Reading an antibody interface with a DUF3887 domain-containing protein

The surface that this antibody covers on its target, a DUF3887 domain-containing protein from Eubacteriales, has three parts. A helical region presents aromatic side chains and a run of mostly acidic ones, a strand near the end of the sequence mixes hydrophobic and charged residues, and a loop offers a methionine, a tyrosine and an aspartate. All structures and outcomes described here are computed, with no confirmation by experiment.

The target sequence is: MSEMLLNGMLFDDYLAKYEIFEKTTQFMMEYLKNWYDDDPEDFQKEMWADYRTVAETYQFKRKIAAFEKNYMYDTPLLCIAFSMDINDNEGNYVAIYTAIFDLNGNCIDDLLRK

The binder is an antibody Fv, whose heavy and light variable domains start as: VH: QVQLQESGPGLVKPSETLSLTCTVSGFSISDFRHHWVRQAPGKGLEWLGVITKSGYTVYNTPFTSRLTISVDTSKNQFSLKLSSVTAADTAVYYCARSFPQALDHWGQGTLVTVSS VL: EIVLTQSPDFQSVTPKEKVTITCRASQSVGTALHWYQQKPDQSPKLLIKHASSLASGIPSRFSGSGSGTDFTLTINSLEAEDAATYYCQQSESYPFTFGQGTKLEIK

Predicted starting complex, target first:
């Protein structure tokens, strides 16, 4: 198997070295908290519960880790997109959260899709 | 209360640089993406670009060589610089934030006229 | 770049009637399609986000539907204050783009 190197390391080694899953989880929870603090009625409409219920009872599962060359940034950017499924306490789909990282493991953007 | 307010000169000479600042209040600028949108008189909305929470920028294709968006988190401000302006750059300029993906709050807009 | 085409460009309608405005995307945007209202000499105001979700403080006579490439903004029982220009906007990919606008006048 040909192995792709990201900044001189294997993709799985990059994910582990920069703790991409752990960082994505942290940033996702910060995103959800900020949303609730900014507009709690909108949050409850879209996420089907208040922040505490989401944080304590919902299921957060790894979905995709993808290496991308993104041409839309001011300089074309090599990045890693890491996506998490958000399901309610019964396993129903609610949303997808994606964090975007540079080759040095820094988060450069994130987004949530319903 | 969430607010965004544009400020800067209303008149700019051709070939010079248009410079605007958006001051935000009621939220931390580092928690959201921030955008500039403009509207020529009697025309539709034109998206210029965005700065992400981490300071990365994306510019609309016609502006990639002339547009700079920057942020000063200590002042809760972000700014626009558009170089080499012409009469075609005369427009109302809006700052806005997005969250989650929609432009949920806009400034009141400021008219910039490019004229000699 | 994703082109958004609105229909109609202009509509003159009687109060209390139902109004339908459409937005068609040149490629799929999923549900990353938003609607804005702009009254004369005012900044745009978010009406509908994510194709169908009513923004905070927006009257329930406004609704949105669609996914993929075809989207509809509906105003049930039109009121005089709804005279404005309406824009769709996609956030599926950069650059973000707006439709050309639909101007709505009240008879």
């Amino acid at each position: 198997m040909s192995e792709m190197l990201l900044n001189g390391m294997l993709f799985d080694d990059y994910l582990a070295k920069y703790e991409i899953f752990e960082k994505t989880t942290q940033f996702m929870m910060e995103y959800l908290k900020n949303w609730y603090d900014d507009d709690p009625e909108d949050f409850q409409k879209e996420m089907w519960a208040d922040y505490r219920t989401v944080a304590e009872t919902y299921q957060f599962k790894r979905k995709i880790a993808a290496f991308e060359k993104n041409y839309m940034y001011d300089t074309p950017l090599l990045c890693i997109a890491f996506s998490m499924d958000i399901n309610d306490n019964e396993g129903n789909y609610v949303a997808i959260y994606t964090a975007i990282f540079d080759l040095n493991g820094n988060c450069i953007d994130d987004l949530l899709r319903k | 209360q969430v607010q965004l307010q544009e400020s800067g000169p209303g008149l700019v000479k051709p070939s010079e640089t248009l410079s605007l600042t958006c001051t935000v209040s009621g939220f931390s600028i580092s928690d959201f993406r921030h955008h500039w949108v403009r509207q020529a008189p009697g025309k539709g909305l034109e998206w210029l670009g965005v700065i992400t929470k981490s300071g990365y920028t994306v510019y609309n294709t016609p502006f990639t060589s002339r547009l700079t968006i920057s942020v000063d988190t200590s002042k809760n401000q972000f700014s626009l610089k558009l170089s080499s302006v012409t009469a075609a750059d005369t427009a109302v300029y809006y700052c806005a934030r997005s969250f989650p993906q929609a432009l949920d709050h806009w400034g009141q807009g400021t008219l910039v006229t490019v004229s000699s | 770049e994703i082109v958004l085409t609105q229909s109609p460009d202009f509509q003159s309608v009687t109060p209390k009637e139902k109004v339908t405005i459409t937005c068609r995307a040149s490629q799929s945007v999923g549900t990353a399609l938003h609607w804005y209202q702009q009254k004369p000499d005012q900044s745009p105001k978010l009406l509908i986000k994510h194709a169908s979700s009513l923004a905070s403080g927006i009257p329930s006579r406004f609704s949105g539907s669609g996914s993929g490439t075809d989207f509809t903004l509906t105003i049930n029982s039109l009121e005089a204050e709804d005279a404005a220009t309406y824009y769709c906007q996609q956030s599926e990919s950069y650059p973000f783009t707006f439709g050309q606008g639909t101007k709505l006048e009240i008879k």

Binder residues carry the prefix H: or L: for the heavy or light chain, and target residues have none. Numbering is sequential along each chain. At the start, the binding loops CDR-H1 and CDR-H3 reach both the helical region and the strand, CDR-H2 and CDR-L3 span the strand and the loop, and CDR-L2 meets the charged stretch from D39 to E46.

The first variant carries L:S53->T in CDR-L2, and the predicted verdict is essentially unchanged binding. Threonine keeps serine's hydroxyl and its hydrogen bond to E46, while adding some packing against K45 and E46. Elsewhere, L:H50 engages E46 and L:T31 bonds to the backbone of K114. These extra contacts bring no clear benefit, so the starting design stays.

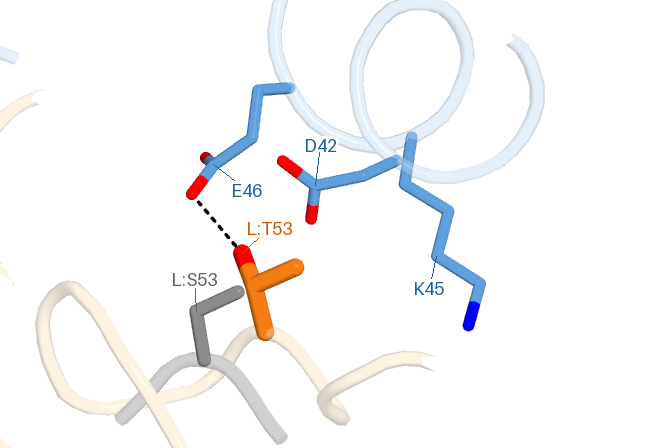
L:S53->T beside D42, K45 and E46, with the old side chain in gray, the new one in orange and target residues in blue. Throughout, dashed lines are the polar contacts of just the one model drawn; the text goes by what most predictions agree on, which may be fewer bonds.

Next door, L:L54->S leaves predicted binding flat against the starting design. This residue hydrogen bonds to K45 through its backbone, which serine does just as leucine does. That probably explains why the side chain matters so little. Leucine is retained.

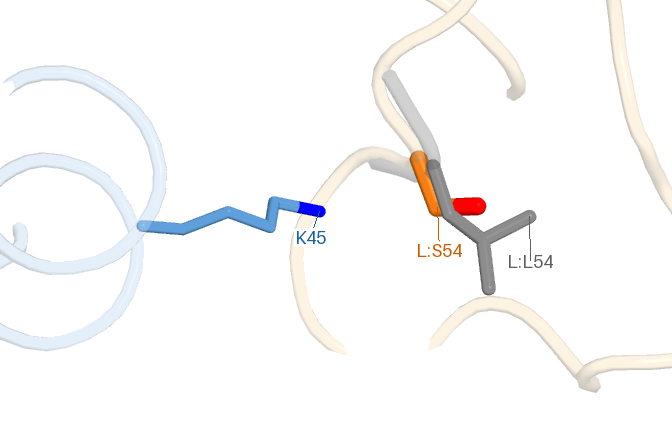
L:L54->S, shown with target residue K45.

Against the best design so far, H:T52->Y in CDR-H2 is predicted to lose on binding. Threonine rests against D109 and hydrogen bonds to the backbone of I108. Tyrosine still lies against D109 and bonds to it, but gives up the link to I108. A short side chain seems better placed to reach the strand's backbone, and threonine stays.

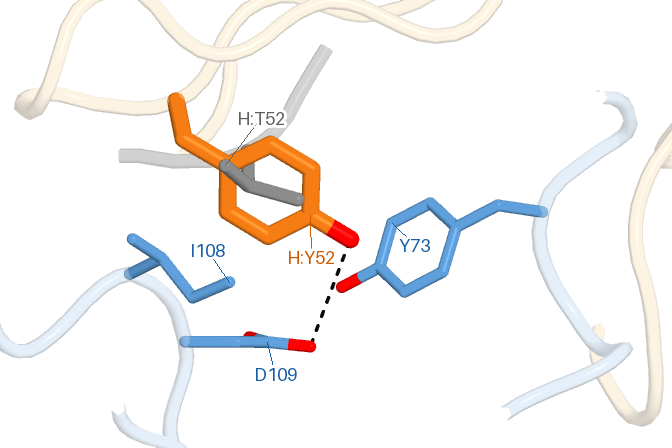
H:T52->Y, shown with target residues Y73, I108 and D109.

For L:E92->Q in CDR-L3, no real effect on affinity is expected. Glutamate forms a salt bridge with R113, whereas glutamine holds the same arginine by hydrogen bonds from its side chain and backbone. The neutral contacts may make up for the lost charge pair. The mutation is not carried forward.

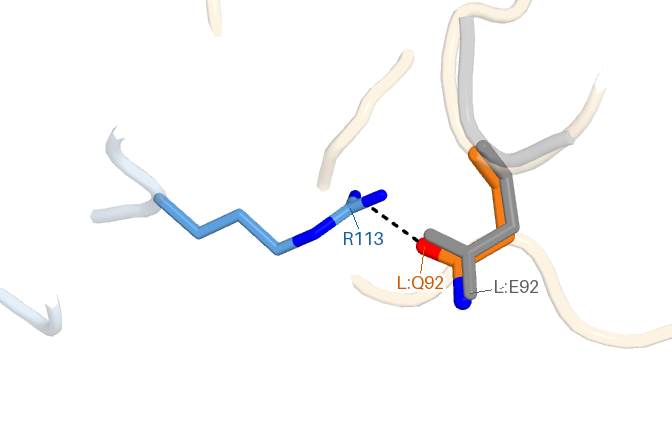
L:E92->Q, shown with target residue R113.

The verdict on H:P100->N in CDR-H3 is improved predicted binding. Proline leans on W35, while asparagine instead hydrogen bonds to Y31, and L:S53 picks up a bond to K45. Tyrosine offers a polar hydroxyl as well as a ring, which may suit asparagine, and removing proline's backbone constraint could also help the loop settle. This variant becomes the best design so far.

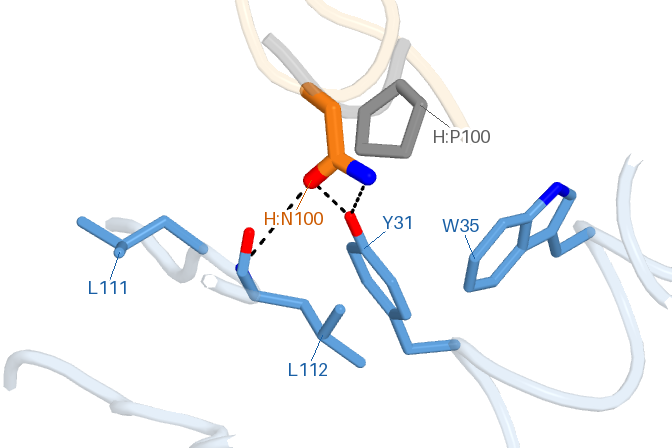
H:P100->N among target residues Y31, W35, L111 and L112.

With H:Y59->W in CDR-H2, modelled binding is level with the best design so far. Either ring sits against D74 in the target's loop, and the larger one finds no additional partner. Tyrosine is kept.

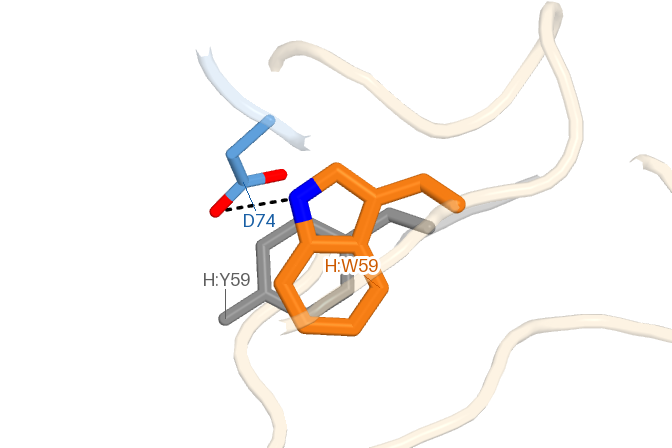
H:Y59->W, shown with target residue D74.

Against the best design so far, H:S54->F in CDR-H2 is predicted to win on binding by a wide margin. Serine at this stage touches I108 and bonds to its backbone. Phenylalanine gives up that bond but lies along C107, I108, D109 and D110 and reaches the target's F27 in the helical region. The likely reason for the gain is that the ring buries a partly hydrophobic patch that serine is too small to cover.

Other contacts shift as well. H:T61 replaces H:T57 in bonding to D74, H:N100 meets L112, L:S93 meets M72, and H:Y56 leaves L77. The mutation is carried forward.

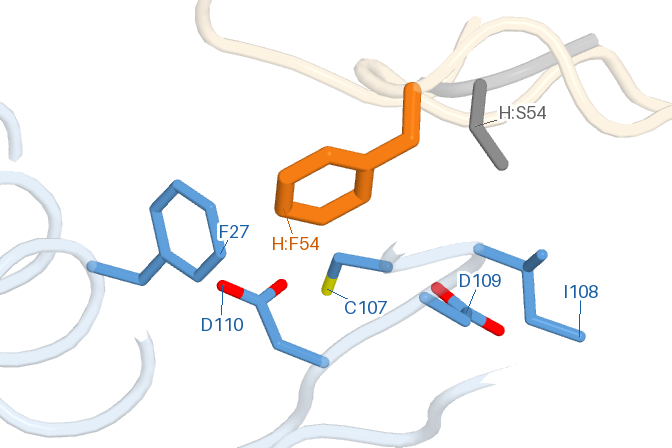
H:S54->F among target residues F27, C107, I108, D109 and D110.

From H:F27->N in CDR-H1, little or no effect on affinity is expected. Neither side chain makes lasting contact with the target at this binder position, which fits the indifference to such a large chemical change. The phenylalanine stays.

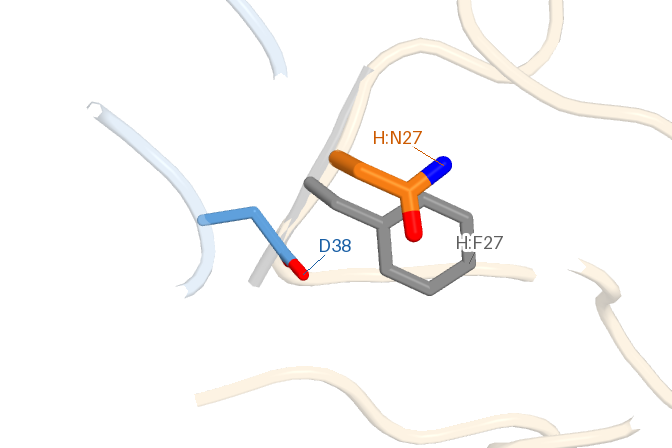
H:F27->N, shown with target residue D38.

The verdict on H:D31->K + H:R33->N + H:F99->K + L:F96->W is improved binding in the prediction. In CDR-H1, H:K31 stays against N34 without the aspartate's hydrogen bond. H:N33 only grazes D109, where arginine had a salt bridge along with a bond to the backbone of D110. In CDR-H3, H:K99 loses the ring's contact with Y31 but still lies against W35 and adds a salt bridge to D38. In CDR-L3, L:W96 loses a faint contact with M72.

Around them, H:F32 gains contact with N34, H:Q101 meets L111, and H:N100 shifts from L112 to W35. Lysine at H:99 looks well suited, with a hydrocarbon stem for the tryptophan and a charged tip for the aspartate, but no single mutation can be given the credit. All four are carried forward.

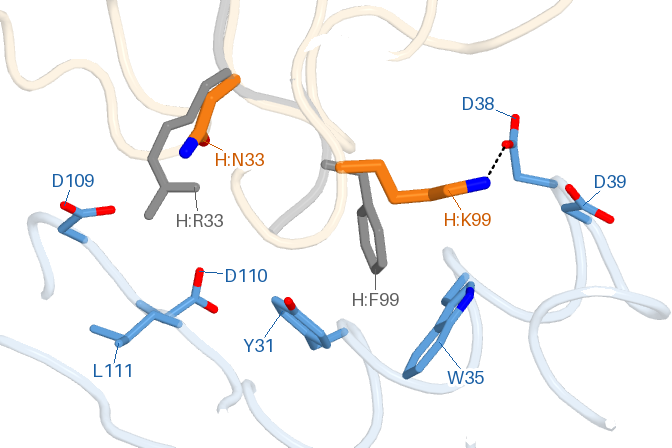
H:F99->K + H:R33->N, shown with target residues Y31, W35, D38, D39, D109, D110 and L111.

With H:Y56->L + H:N100->R + L:S53->I + L:S56->N, computed binding is flat against the best design so far. H:R100 trades the hydrogen bond to Y31 for a salt bridge to E46 and contact with L112, including its backbone, while still covering Y31 and W35. L:K49 also pairs with E46, and L:N56 preserves the bond to D39. However, H:L56 in CDR-H2 keeps I108 but loses Y73, L:I53 touches E46 without serine's hydrogen bonds, and CDR-L3 loses contacts with M72 and Y73. Gains and losses may cancel, and the set is not kept.

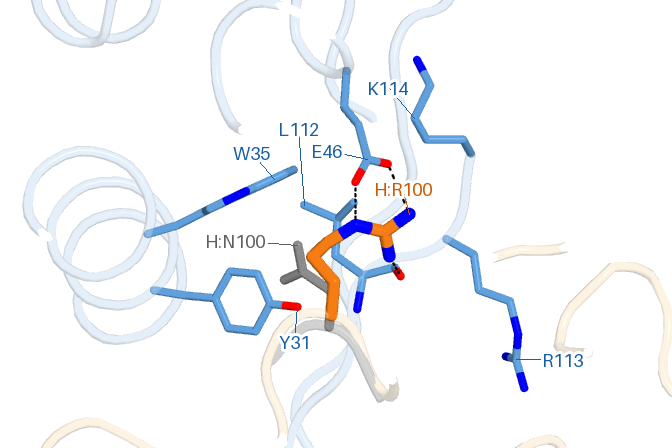
H:N100->R among target residues Y31, W35, E46, L112, R113 and K114.

Against the best design so far, H:K31->H likely ties on predicted binding. Histidine keeps this CDR-H1 position against N34 and adds a hydrogen bond like the one aspartate made earlier. That bond appears to be worth little, perhaps because water can satisfy N34 equally well. Lysine remains.

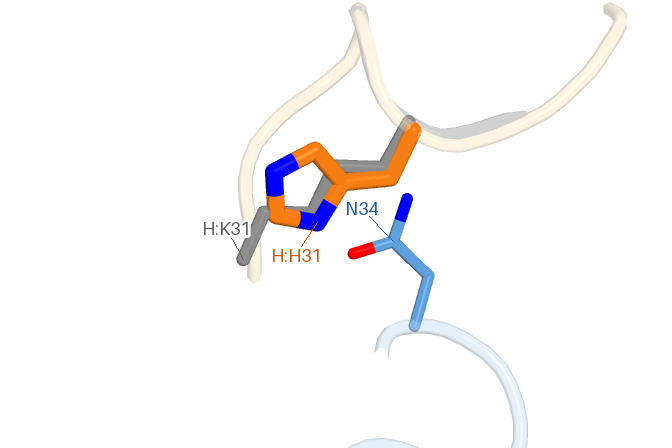
H:K31->H, shown with target residue N34.

The expected effect on affinity of H:S28->D + H:H34->L + H:F54->Q + H:N100->P is detrimental. The two CDR-H1 positions have no stable contact with the target before or after. H:Q54 still follows C107 to D109 but loses F27 and D110, while H:P100 touches Y31 and L111 but loses W35 and the hydrogen bond to Y31. H:F32, H:T52 and H:Q101 also shed some packing. Replacing two residues that each helped alone is the probable cause, though their shares cannot be separated. The variant is dropped.

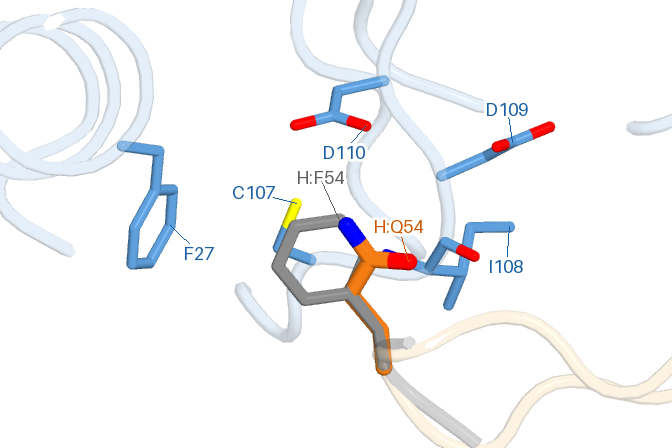
H:F54->Q among target residues F27, C107, I108, D109 and D110.

The computed verdict on H:Q101->M in CDR-H3 is much the same binding. Glutamine rests against L111, whereas methionine only brushes it, so a more hydrophobic side chain does not necessarily fit a leucine more closely. Glutamine is retained.

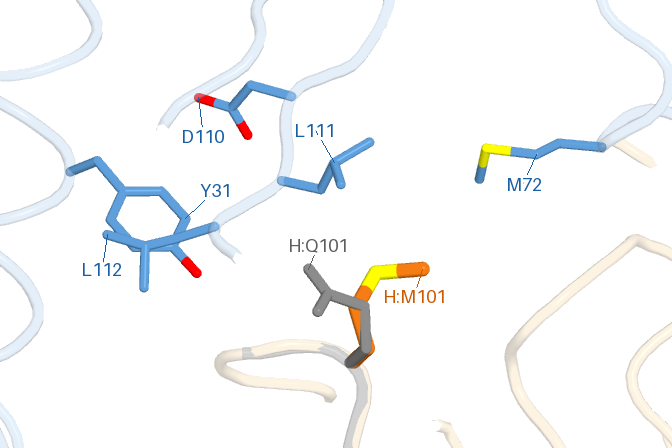
H:Q101->M among target residues Y31, M72, D110, L111 and L112.

With H:F54->N + H:R97->K + L:S53->K + L:E92->R, predicted binding is sharply down against the best design so far. H:N54 reaches only C107 and I108, and L:R92 puts a positive charge beside R113 where there was a salt bridge. H:K97 in CDR-H3 preserves the bridge to D38, and L:K53 exchanges serine's hydrogen bonds for a bridge to E46. H:Q101 also lets go of L111, and L:L54 of K45. The missing ring and the charge repulsion are the most plausible causes, although neither is tested alone here. None of these mutations is kept.

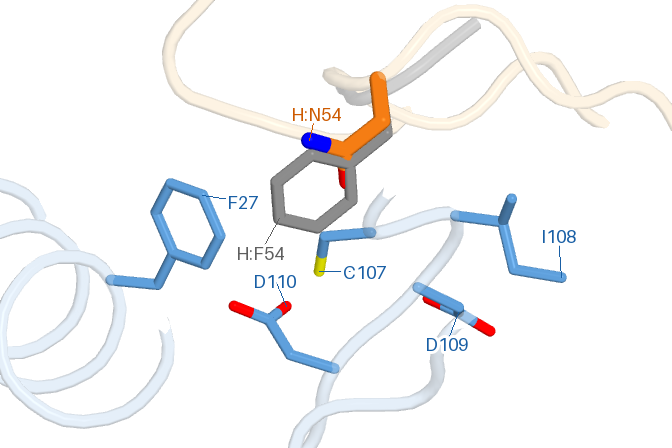
H:F54->N among target residues F27, C107, I108, D109 and D110.

Against the best design so far, L:S93->L in CDR-L3 is predicted to tie on binding. Serine sits against M72, and leucine makes no consistent contact with the target, which suggests that this small contact contributes little. Serine stays.

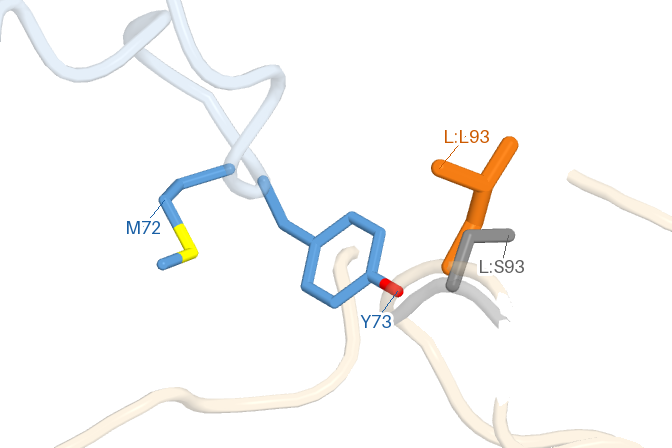
L:S93->L, shown with target residues M72 and Y73.

For L:S56->H in CDR-L2, no appreciable effect on affinity is expected. Serine's hydrogen bond to D39 gives way to glancing contacts with D39 and E41. The bond seems dispensable, but histidine offers no advantage and is not adopted.

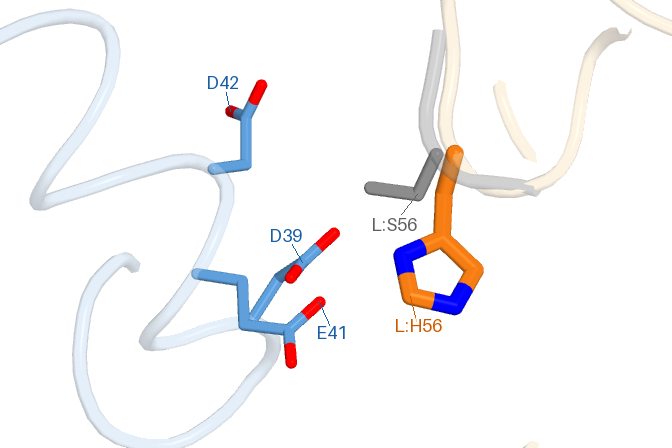
L:S56->H, shown with target residues D39, E41 and D42.

The verdict on H:Y59->I + H:K99->I + H:N100->T + H:Q101->R is roughly unchanged predicted binding. H:I59 loses what is by now a marginal contact with D74. H:I99 gives up the salt bridge to D38, but lies against N34 and W35 and bonds to Y31 through its backbone. H:T100 keeps only W35, H:R101 adds a salt bridge to D109 while staying on L111, and H:F32 leaves N34. CDR-H3 appears to have found an equivalent arrangement of polar contacts, and the set is not carried forward.

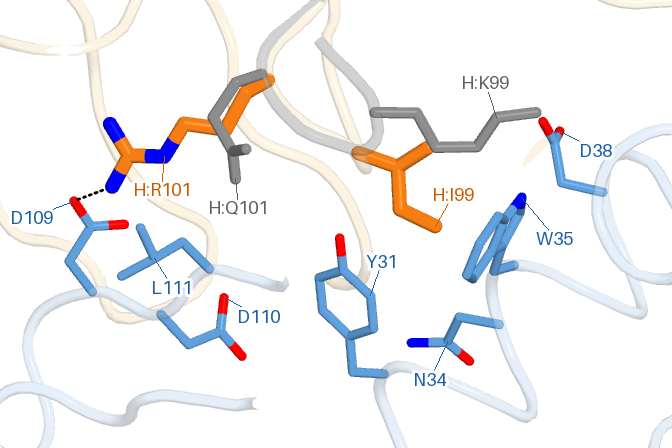
H:K99->I + H:Q101->R, shown with target residues Y31, N34, W35, D38, D109, D110 and L111.

The best design overall carries H:D31->K + H:R33->N + H:S54->F + H:F99->K + H:P100->N + L:F96->W. It is predicted to bind far better than the start, and its interface is modelled with confidence. Its sequence is: VH: QVQLQESGPGLVKPSETLSLTCTVSGFSISKFNHHWVRQAPGKGLEWLGVITKFGYTVYNTPFTSRLTISVDTSKNQFSLKLSSVTAADTAVYYCARSKNQALDHWGQGTLVTVSS VL: EIVLTQSPDFQSVTPKEKVTITCRASQSVGTALHWYQQKPDQSPKLLIKHASSLASGIPSRFSGSGSGTDFTLTINSLEAEDAATYYCQQSESYPWTFGQGTKLEIK

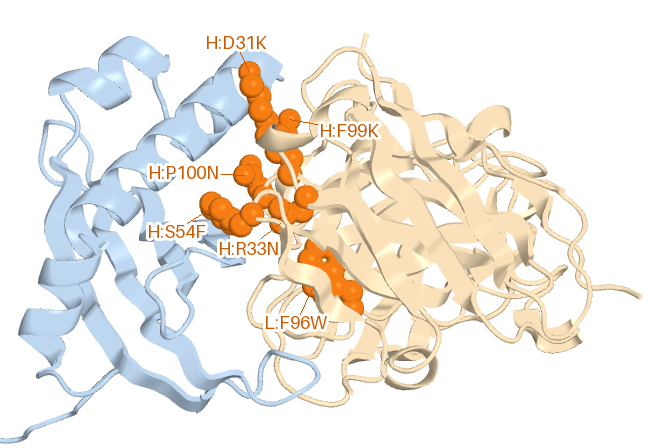
The whole final complex, with the target in pale blue, the binder in pale orange and side chains that differ from the start as orange spheres.

What the predictions favor most against this target is a phenylalanine at H:54, covering the patch between F27 and the strand from C107 to D110. Beside it, they prefer a short hydrogen-bonding residue at H:52 that reaches the backbone of I108. In the best design, H:K53 pairs with D110 and H:Y56 spans Y73 and I108, although neither is tested alone.

In CDR-H3, the predictions favor covering W35 and Y31 while offering positive charge to nearby acids, as H:R97 and H:K99 do for D38. Asparagine is preferred to proline at H:100, though arginine and threonine are tolerated alongside other mutations. The light chain supplies a forgiving polar rim, with serine or threonine at L:53 facing E46 and glutamate or glutamine at L:92 facing R113.

The choices to avoid are a bulky ring at H:52, proline at H:100 and small or polar side chains at H:54. A positive charge at L:92 is also suspect, though that evidence comes from a combined variant. Adding a hydrogen bond or extra bulk at the rim is expected to bring little.